Designing an antibody against Cx9C motif-containing protein 4

The target is the mitochondrial Cx9C motif-containing protein 4 from the yeast family Sporidiobolaceae, or possibly one domain of it.

Target sequence: MPVSSDPPCHPEACAIQTCLMNKGYQEERCVAHILKLYECCATLYQQRGDGAEGGPSCPNPTVLRRKLEQMKGAAGKQ

Its site combines helical surface, including Gln17, Leu20, Glu27, Ile34 and Tyr38, with loops carrying Tyr25 and the stretch from Glu53 to Pro59. The binder is an antibody Fv.

Starting design: VH: QVQLVQSGGEVKKPGASVKVSCKASGYRVSIHIISWVRQAPGQGLEWMGWILPLIDVEKYAQKVQGRVSMTIDTHTSTANMELRSLRSDDTAVYYCAKWPFLGSDSGGELNENVWGQGTTVTVSS VL: DVVMTQSPLSLPVTLGQPASISCRSSQSLVDSKGNNLLSWFQQRPGQSPRRLIYKASNRDSGVPDRFSGSGSGTDFTLKISRVEAEDVGVYYCMQTLHYPFTFGGGTKVEIK

The two are predicted to dock like this:
Amino acid sequence: MPVSSDPPCHPEACAIQTCLMNKGYQEERCVAHILKLYECCATLYQQRGDGAEGGPSCPNPTVLRRKLEQMKGAAGKQ
Amino acid sequence: QVQLVQSGGEVKKPGASVKVSCKASGYRVSIHIISWVRQAPGQGLEWMGWILPLIDVEKYAQKVQGRVSMTIDTHTSTANMELRSLRSDDTAVYYCAKWPFLGSDSGGELNENVWGQGTTVTVSS
Amino acid sequence: DVVMTQSPLSLPVTLGQPASISCRSSQSLVDSKGNNLLSWFQQRPGQSPRRLIYKASNRDSGVPDRFSGSGSGTDFTLKISRVEAEDVGVYYCMQTLHYPFTFGGGTKVEIK
Repeated sequence: MPVSSDPPCHPEACAIQTCLMNKGYQEERCVAHILKLYECCATLYQQRGDGAEGGPSCPNPTVLRRKLEQMKGAAGKQ
Repeated sequence: QVQLVQSGGEVKKPGASVKVSCKASGYRVSIHIISWVRQAPGQGLEWMGWILPLIDVEKYAQKVQGRVSMTIDTHTSTANMELRSLRSDDTAVYYCAKWPFLGSDSGGELNENVWGQGTTVTVSS
Repeated sequence: DVVMTQSPLSLPVTLGQPASISCRSSQSLVDSKGNNLLSWFQQRPGQSPRRLIYKASNRDSGVPDRFSGSGSGTDFTLKISRVEAEDVGVYYCMQTLHYPFTFGGGTKVEIK
């Protein structure tokens, strides 16, 4: 389970790294992988509470929720 | 070539704040970790925190939590570390470093570790 | 916090002879993929640190073959097969598995 990884969501972070390498480090081409990481982080905080240690891969819960709202809004318009 | 060039040394009084800057060149700062490490005189290395703009992550060591802010301005490729409410035991050389992405399993650019030259901060009354 | 203990604290070595530095962690450094997230750094006098080894045994680009890392779990070793004058400095191990990341206390290598 990605949320049970150590650090949490590590596989999702590795997928971003792989995408960057494959896309010439163009972060805009890797937004879908960033979204998957954020969804893993959201599940982590939902299951363990906002006080849980998100490790190096997860923003704090307030920042995470804002970013997810922004990304879902943009995806809905596309 | 990747380079990190830091601001000059500073002398501060207890209770003041200090801002150390770190200008990056040779890579895209938005996708890489900048880590901050300090070293008190005659002592070992102490990790202070890191920031990764790509995914909006900031993590700070508990010892400095609440007193430290780390930012990156991607337009100027400059990382800044501000340490507030300075104490004499904050006297140290402060380093910025380009850090491997999340303990990186991949080779290449994302696995590189490059350090700035260090910035001496002296806190004395 | 994970405690990283290095030994010896000081290591005087004759030029051309081998040197061995030990690092022990208070917790396992093995990640879910089986990697040991332990790095070794060199700090020459008056210089910034430089990473030598990552993931316990992988040399960074430009690091001479005389440096090698080994170990797993909680016990790690950095070896210099034949010490050269430029190898003088302080060597640190660092773990990057458990938050917060922590350094060992350092081992000072000197030519005797």

Numbering runs sequentially along each chain. Antibody residues are marked heavy or light, and unmarked residues belong to the target. H1 to H3, L1 and L3 are the antibody's binding loops. All structures and outcomes come from computed models and their interface scores, with nothing measured by experiment. Each design is built on the current lead and compared with it. Edits come in groups, so explanations are inferences.

Q: What follows from asparagine in place of light Asp31 (L1) and tyrosine in place of light Phe101 (L3)?

A: A predicted gain, and this becomes the current lead. Light Asp31 grazes Asp6, whereas asparagine has no steady contact, and the new tyrosine just reaches Pro56. Removing an acid near another acid may ease repulsion, but these faint contacts explain little, especially as heavy Ser104 loses its hydrogen bond to Gln17.

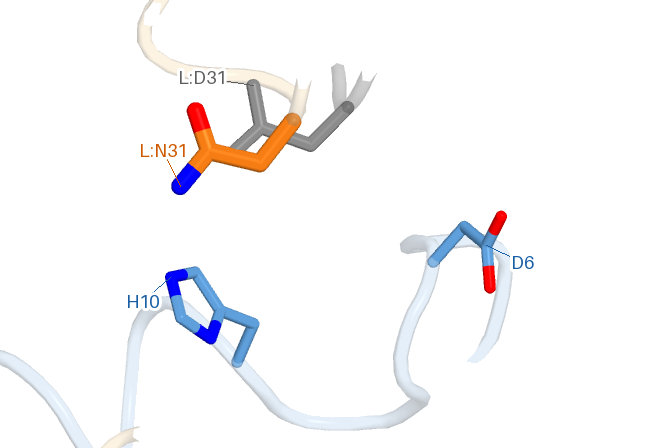
Asparagine (orange) in place of light Asp31 (gray), with the target's Asp6 and His10 (blue). Dashes in these pictures mark polar contacts in a single prediction; the text goes by what most predictions agree on, which may be fewer bonds.

Q: How does the design fare with methionine in place of heavy Trp50 (H2), isoleucine in place of heavy Leu102 and asparagine in place of heavy Asp105 (both H3)?

A: It is about level by the score, so the lead stays. Methionine covers Pro56 as tryptophan does. Isoleucine keeps Ala13 but trades Cys14 and Gln17 for Pro56 and Ser57. Asparagine gives up a hydrogen bond to His10, while the heavy Ser104 backbone gains one to Gln17. These exchanges may cancel.

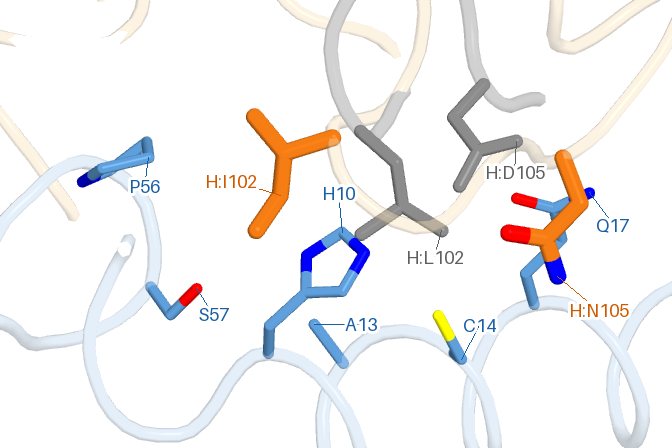
Isoleucine in place of heavy Leu102 and asparagine in place of heavy Asp105, with His10, Ala13, Gln17 and Pro56.

Q: What about valine in place of heavy Trp50, isoleucine in place of heavy Val57 (H2) and isoleucine in place of heavy Gly108 (H3)?

A: The design is predicted to bind worse. Valine seems too short to reach Pro56. Heavy Ile57 adds Ser57 to its packing against Cys58 and Pro59, but heavy Lys59 (H2) loses its salt bridge to Glu53. Heavy Ile108 finds no partner where glycine skims Tyr25. A new hydrogen bond from heavy Asp56 (H2) to Tyr38 apparently cannot compensate.

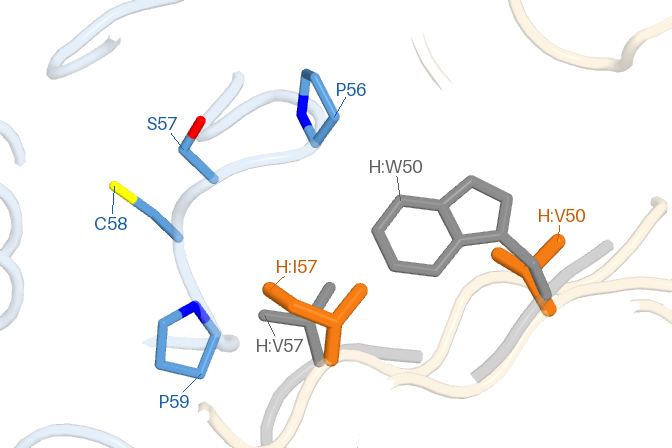
Isoleucine in place of heavy Val57 and valine in place of heavy Trp50, with Pro56 through Pro59.

Q: What happens with arginine in place of heavy Leu54 (H2), serine in place of heavy Asp56 and aspartate in place of heavy Ser106 (H3)?

A: A large predicted loss. Arginine forms a salt bridge with Glu27 but abandons leucine's packing on Ile34, suggesting that nonpolar fit matters more here than charge pairing. Serine only brushes Val63 and Lys67, where aspartate packs against both and pairs with the lysine. Heavy Asp106 loses serine's faint touch on Gln17, and neighboring contacts with Ile16, Tyr25 and Tyr38 disappear.

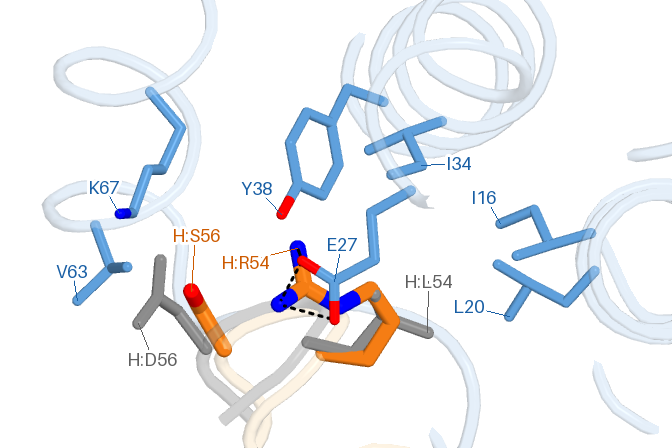
Arginine in place of heavy Leu54 and serine in place of heavy Asp56, with Glu27, Ile34, Val63 and Lys67.

Q: What comes of glutamine in place of heavy Ile55 (H2), serine in place of heavy Asp56 and arginine in place of heavy Lys59?

A: The result is far inferior by the score. Glutamine keeps the backbone hydrogen bond to Tyr38 but exchanges packing on Tyr38 and Ser57 for Ile16, setting a polar amide beside nonpolar Leu37. Serine again makes only glancing contacts. Arginine retains the hydrogen bond to the Gly55 backbone but misses Glu53, so positive charge alone does not preserve that salt bridge.

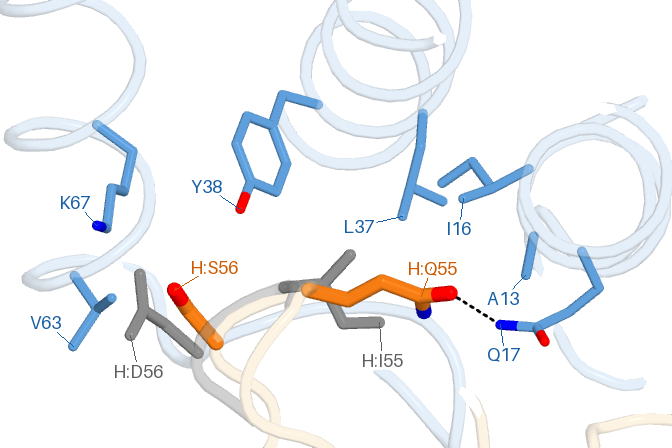
Glutamine in place of heavy Ile55 and serine in place of heavy Asp56, with Ile16, Leu37, Tyr38 and Lys67.

Q: What is the effect of methionine in place of heavy Leu54, alanine in place of heavy Gly107 and tyrosine in place of heavy Leu110 (the latter two in H3)?

A: The edits are predicted to weaken binding. Methionine shifts from Glu27 and Ile34 to Gln17 and Leu20. Tyrosine trades Leu20 and Tyr25 for Met21, and alanine loses glycine's slight contacts. H1 also shifts toward Gln17 and Met21, dropping hydrogen bonds to Tyr25 and Glu27. Nonpolar character without the matching shape seems insufficient.

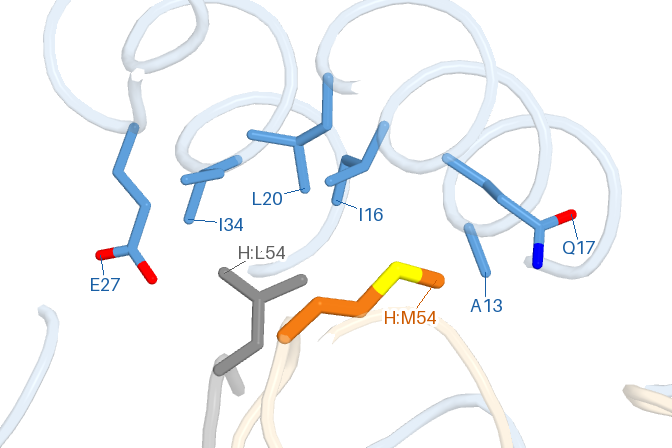
Methionine in place of heavy Leu54, with Gln17, Leu20, Glu27 and Ile34.

Q: What follows from lysine in place of heavy Ile33 (H1), isoleucine in place of heavy Leu54 and valine in place of heavy Leu102?

A: The design is predicted to bind better, and all three edits enter the current lead. Isoleucine keeps Glu27 and Ile34 and adds Leu20, so its branching near the backbone may suit this patch. Valine releases Ala13 but holds Cys14 and Gln17, gaining a backbone hydrogen bond to the latter. Heavy position 33 has no steady contact either way, and heavy Ile55 stops packing on Tyr38.

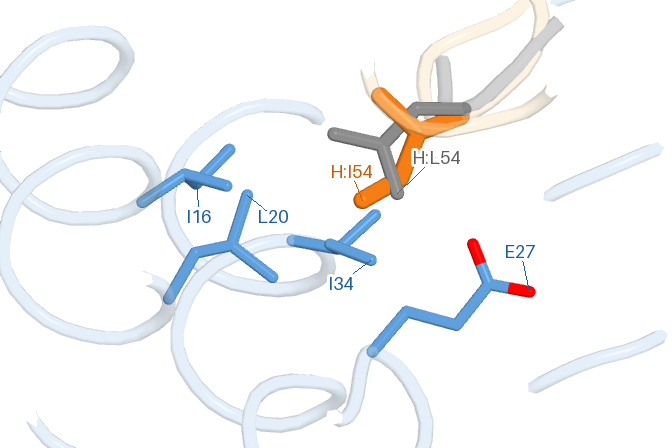
Isoleucine in place of heavy Leu54, with Ile16, Leu20, Glu27 and Ile34.

Q: How about leucine in place of heavy Ile31 (H1), asparagine in place of heavy Lys59 and phenylalanine in place of light Tyr99 (L3)?

A: By the model, this design is much less likely to bind. Leucine preserves packing on Leu20 and Tyr25, and phenylalanine gains a backbone hydrogen bond to Glu53 where tyrosine only skims Pro56. Short, neutral asparagine, however, loses lysine's hold on Glu53 and Gly55, a plausible cost. Heavy Arg28 (H1) also loses a salt bridge to Glu28.

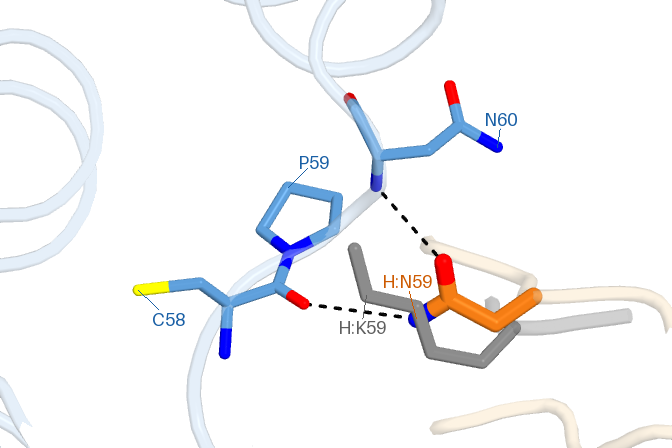
Asparagine in place of heavy Lys59, with Cys58, Pro59 and Asn60, the old binder overlaid on the new pose.

Q: What happens with glycine in place of heavy Arg28, tyrosine in place of heavy Ile54 and aspartate in place of heavy Glu109 (H3)?

A: A steep predicted loss. The antibody docks differently. Glycine cannot pair with Glu28, and tyrosine, perhaps too bulky for isoleucine's place between Leu20 and Ile34, ends up grazing Pro56 and Ser57. Aspartate reaches Arg66 and Gln70, far from the Gln17 that glutamate brushes, which probably just reflects the altered pose.

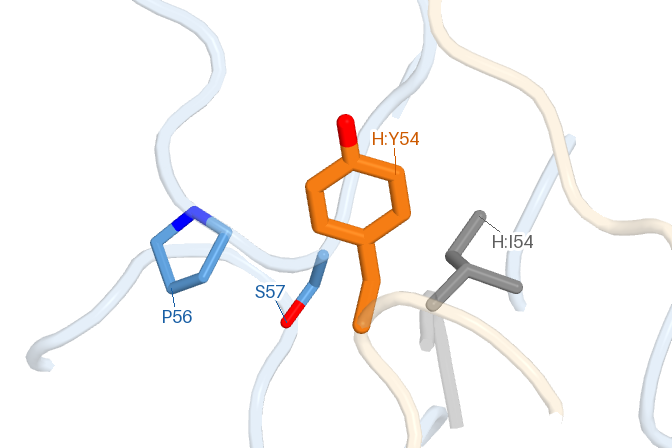
Tyrosine in place of heavy Ile54, with Pro56 and Ser57, the old binder overlaid on the new pose.

Q: What comes of asparagine in place of heavy Arg28, leucine in place of heavy Ile54 and valine in place of heavy Ile55?

A: These edits are predicted to weaken binding greatly. Neutral asparagine loses the Glu28 salt bridge, and returning to leucine forfeits Leu20. Valine keeps Leu37 and the backbone hydrogen bond, but packs on Tyr38 instead of Ser57. Lost charge pairing and altered packing may add up.

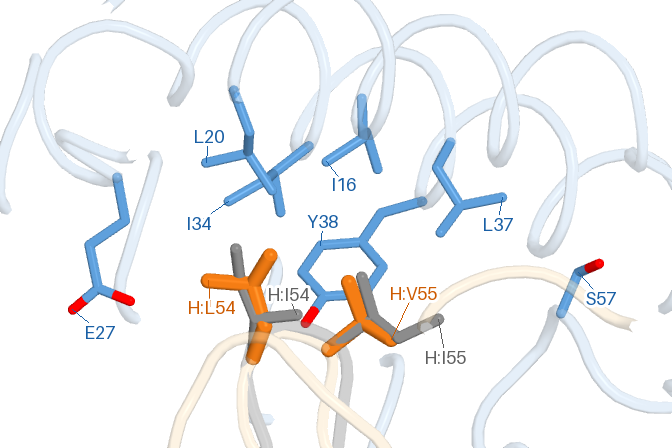
Valine in place of heavy Ile55 and leucine in place of heavy Ile54, with Leu20, Ile34, Leu37 and Tyr38.

Q: What about leucine in place of heavy Ile31, isoleucine in place of heavy Val57 and lysine in place of light Tyr99?

A: The design is inferior by the score. Leucine keeps Tyr25 but moves from Leu20 to Glu27, and lysine loses tyrosine's slight touch on Pro56. Isoleucine again adds Ser57, yet heavy Ile55 loses that contact and heavy Lys59 stops packing on Gly55, which hints at crowding. The salt bridge from heavy Arg28 to Glu28 also goes.

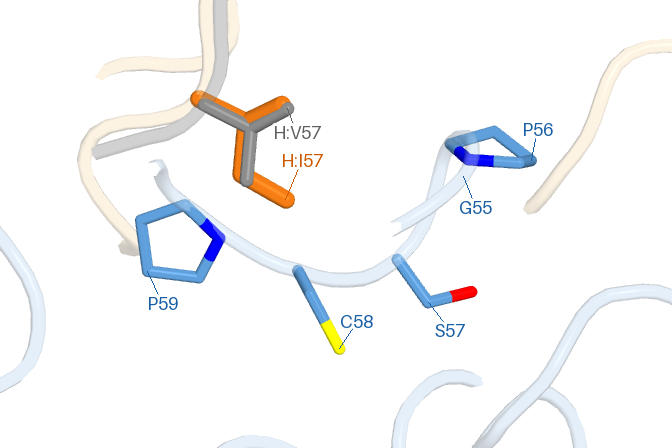
Isoleucine in place of heavy Val57, with Gly55 through Pro59.

Q: How does the design fare with leucine in place of heavy Ile55, tyrosine in place of heavy Lys59 and valine in place of heavy Ser106?

A: It is predicted to bind worse. Leucine swaps Ser57 for Tyr38 while keeping Leu37 and the backbone hydrogen bond. Tyrosine lies against Gly55 and Pro56 but lacks lysine's salt bridge and hydrogen bond. Valine adds packing on Gln17, where serine has none, yet the extra surface apparently does not repay the lost polar contacts.

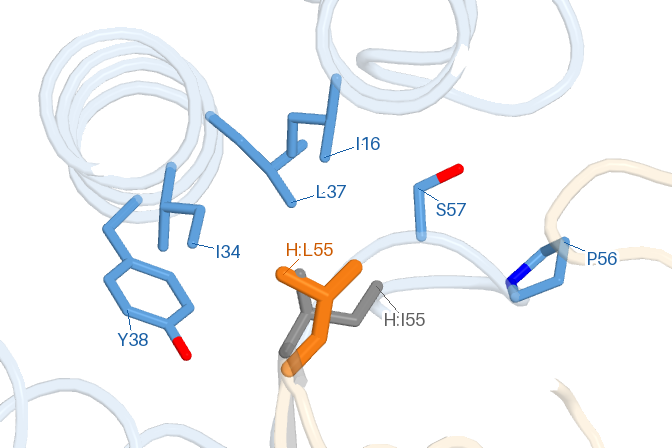
Leucine in place of heavy Ile55, with Leu37, Tyr38 and Ser57.

Q: What is the effect of asparagine in place of heavy Ile31 and threonine in place of heavy Lys59?

A: A predicted loss. Asparagine keeps Tyr25 and hydrogen bonds to Glu27, but leaves nonpolar Leu20. Threonine only skims Pro56, with no hold on Glu53 or Gly55. Either edit could be responsible.

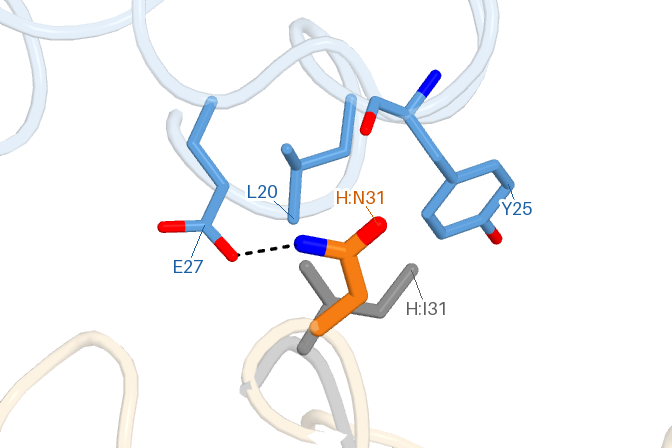
Asparagine in place of heavy Ile31, with Leu20, Tyr25 and Glu27.

Q: What follows from isoleucine in place of heavy Ser30 (H1), phenylalanine in place of heavy Ile55 and threonine in place of light Ser32 (L1)?

A: The design is far less likely to bind, by the model. No reliable docking emerges, so the new contacts are unknown. Isoleucine cannot supply serine's hydrogen bond to Glu27, and phenylalanine may overfill the space by Leu37 and Ser57. Light Ser32 has only a marginal contact with Asp6 to lose.

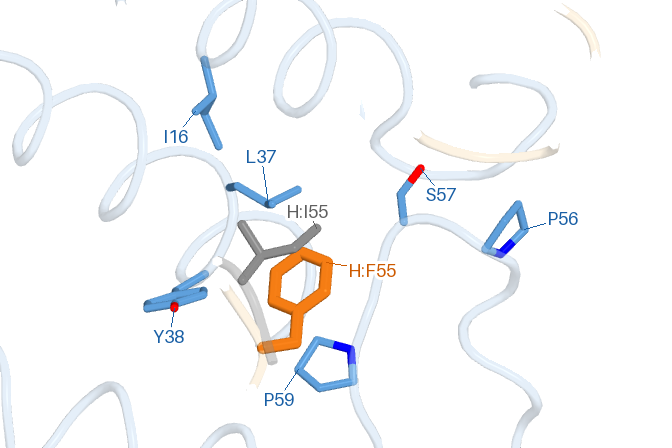
Phenylalanine in place of heavy Ile55, with Leu37, Tyr38 and Ser57.

Q: What happens with leucine in place of heavy His32 (H1), alanine in place of heavy Asp56 and asparagine in place of heavy Gly108?

A: The design is superior by the score and becomes the current lead. Asparagine packs on Gln17 and Met21, where glycine has no steady contact. Alanine keeps Lys67 and releases Val63. Aspartate makes no salt bridge in the preceding lead, so its charge seems dispensable. Heavy position 32 stays off the target, but heavy Tyr27, heavy Val102 and heavy Leu110 gain packing on Tyr25, Ala13 and Leu20 respectively, suggesting better-seated loops.

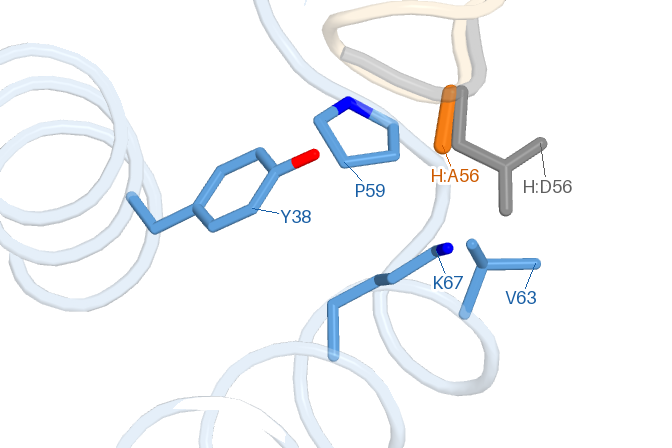
Alanine in place of heavy Asp56, with Tyr38, Pro59, Val63 and Lys67.

Q: What comes of glutamate in place of heavy Arg28, tryptophan in place of heavy Leu110 and alanine in place of heavy Asn111 (H3)?

A: A large predicted loss. Arginine pairs with Glu27 and Glu28 in the lead, and glutamate would be expected to repel them. It lands by Pro59 and Asn60 in a different pose. Tryptophan loses leucine's packing on Gln17, Leu20 and Tyr25, and alanine loses asparagine's hydrogen bond to Gln17.

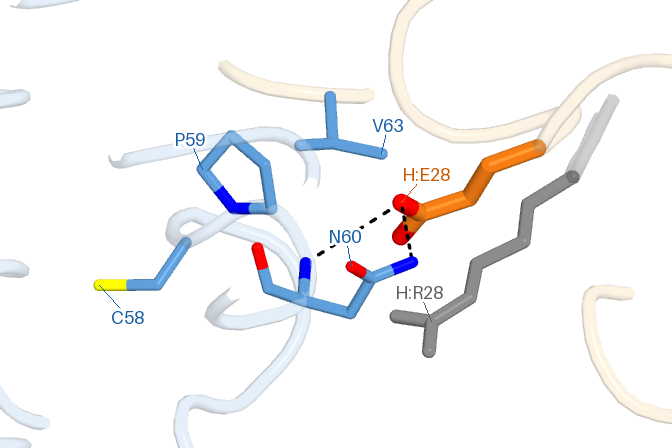
Glutamate in place of heavy Arg28, with Pro59 and Asn60, the old binder overlaid on the new pose.

Q: How about phenylalanine in place of heavy Val57, glutamate in place of heavy Phe101 (H3) and leucine in place of light Tyr99?

A: The design is predicted to bind much worse. The model cannot place it with confidence, leaving the cause uncertain. A ring may not fit where valine meets Cys58 and Pro59, and glutamate brings charge where phenylalanine covers Ile16, Gln17 and Leu20. Light Tyr99 only grazes Pro56, so its replacement is a weaker suspect.

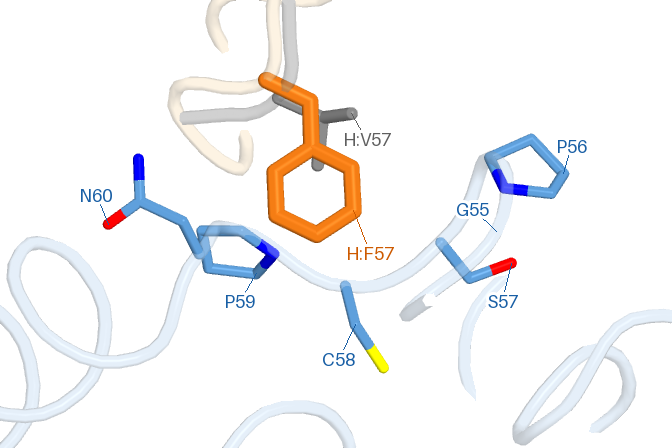
Phenylalanine in place of heavy Val57, with Gly55 through Asn60, the variant overlaid on the earlier design's pose.

The best design overall carries heavy Leu32, heavy Lys33, heavy Ile54, heavy Ala56, heavy Val102, heavy Asn108, light Asn31 and light Tyr101. It is far superior to the start by the score, with a confidently modelled interface.

Final design: VH: QVQLVQSGGEVKKPGASVKVSCKASGYRVSILKISWVRQAPGQGLEWMGWILPIIAVEKYAQKVQGRVSMTIDTHTSTANMELRSLRSDDTAVYYCAKWPFVGSDSGNELNENVWGQGTTVTVSS VL: DVVMTQSPLSLPVTLGQPASISCRSSQSLVNSKGNNLLSWFQQRPGQSPRRLIYKASNRDSGVPDRFSGSGSGTDFTLKISRVEAEDVGVYYCMQTLHYPYTFGGGTKVEIK

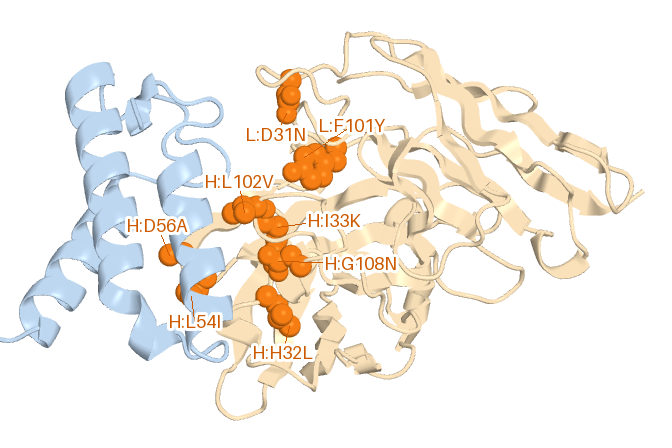
The final complex, with the target pale blue, the binder pale orange and side chains that differ from the start as orange spheres.

For this target, the predictions favor a close nonpolar fit from the heavy chain, although no edit is tested alone. Heavy Ile31, heavy Ile54, heavy Phe101 and heavy Leu110 gather around Leu20. Heavy Ile55 meets Leu37, compact heavy Val57 meets Cys58 and Pro59, and heavy position 50 appears to need enough length to cover Pro56. Small heavy Ala56 and heavy Val102 also suit the site.

Around that core, the predictions favor positive charges facing the target's acids: heavy Arg28 at Glu27 and Glu28, and heavy Lys59 at Glu53. Neutral polar side chains complete the interface, with heavy Ser30 at Glu27 and heavy Asn108 and heavy Asn111 at Gln17.

The designs with predicted losses suggest avoiding replacement of heavy Arg28 or heavy Lys59, aromatic rings at heavy positions 54, 55, 57 and 110, and charged or polar side chains in the nonpolar core. Even swapping isoleucine for leucine deserves caution, since shape appears to matter as much as chemical class.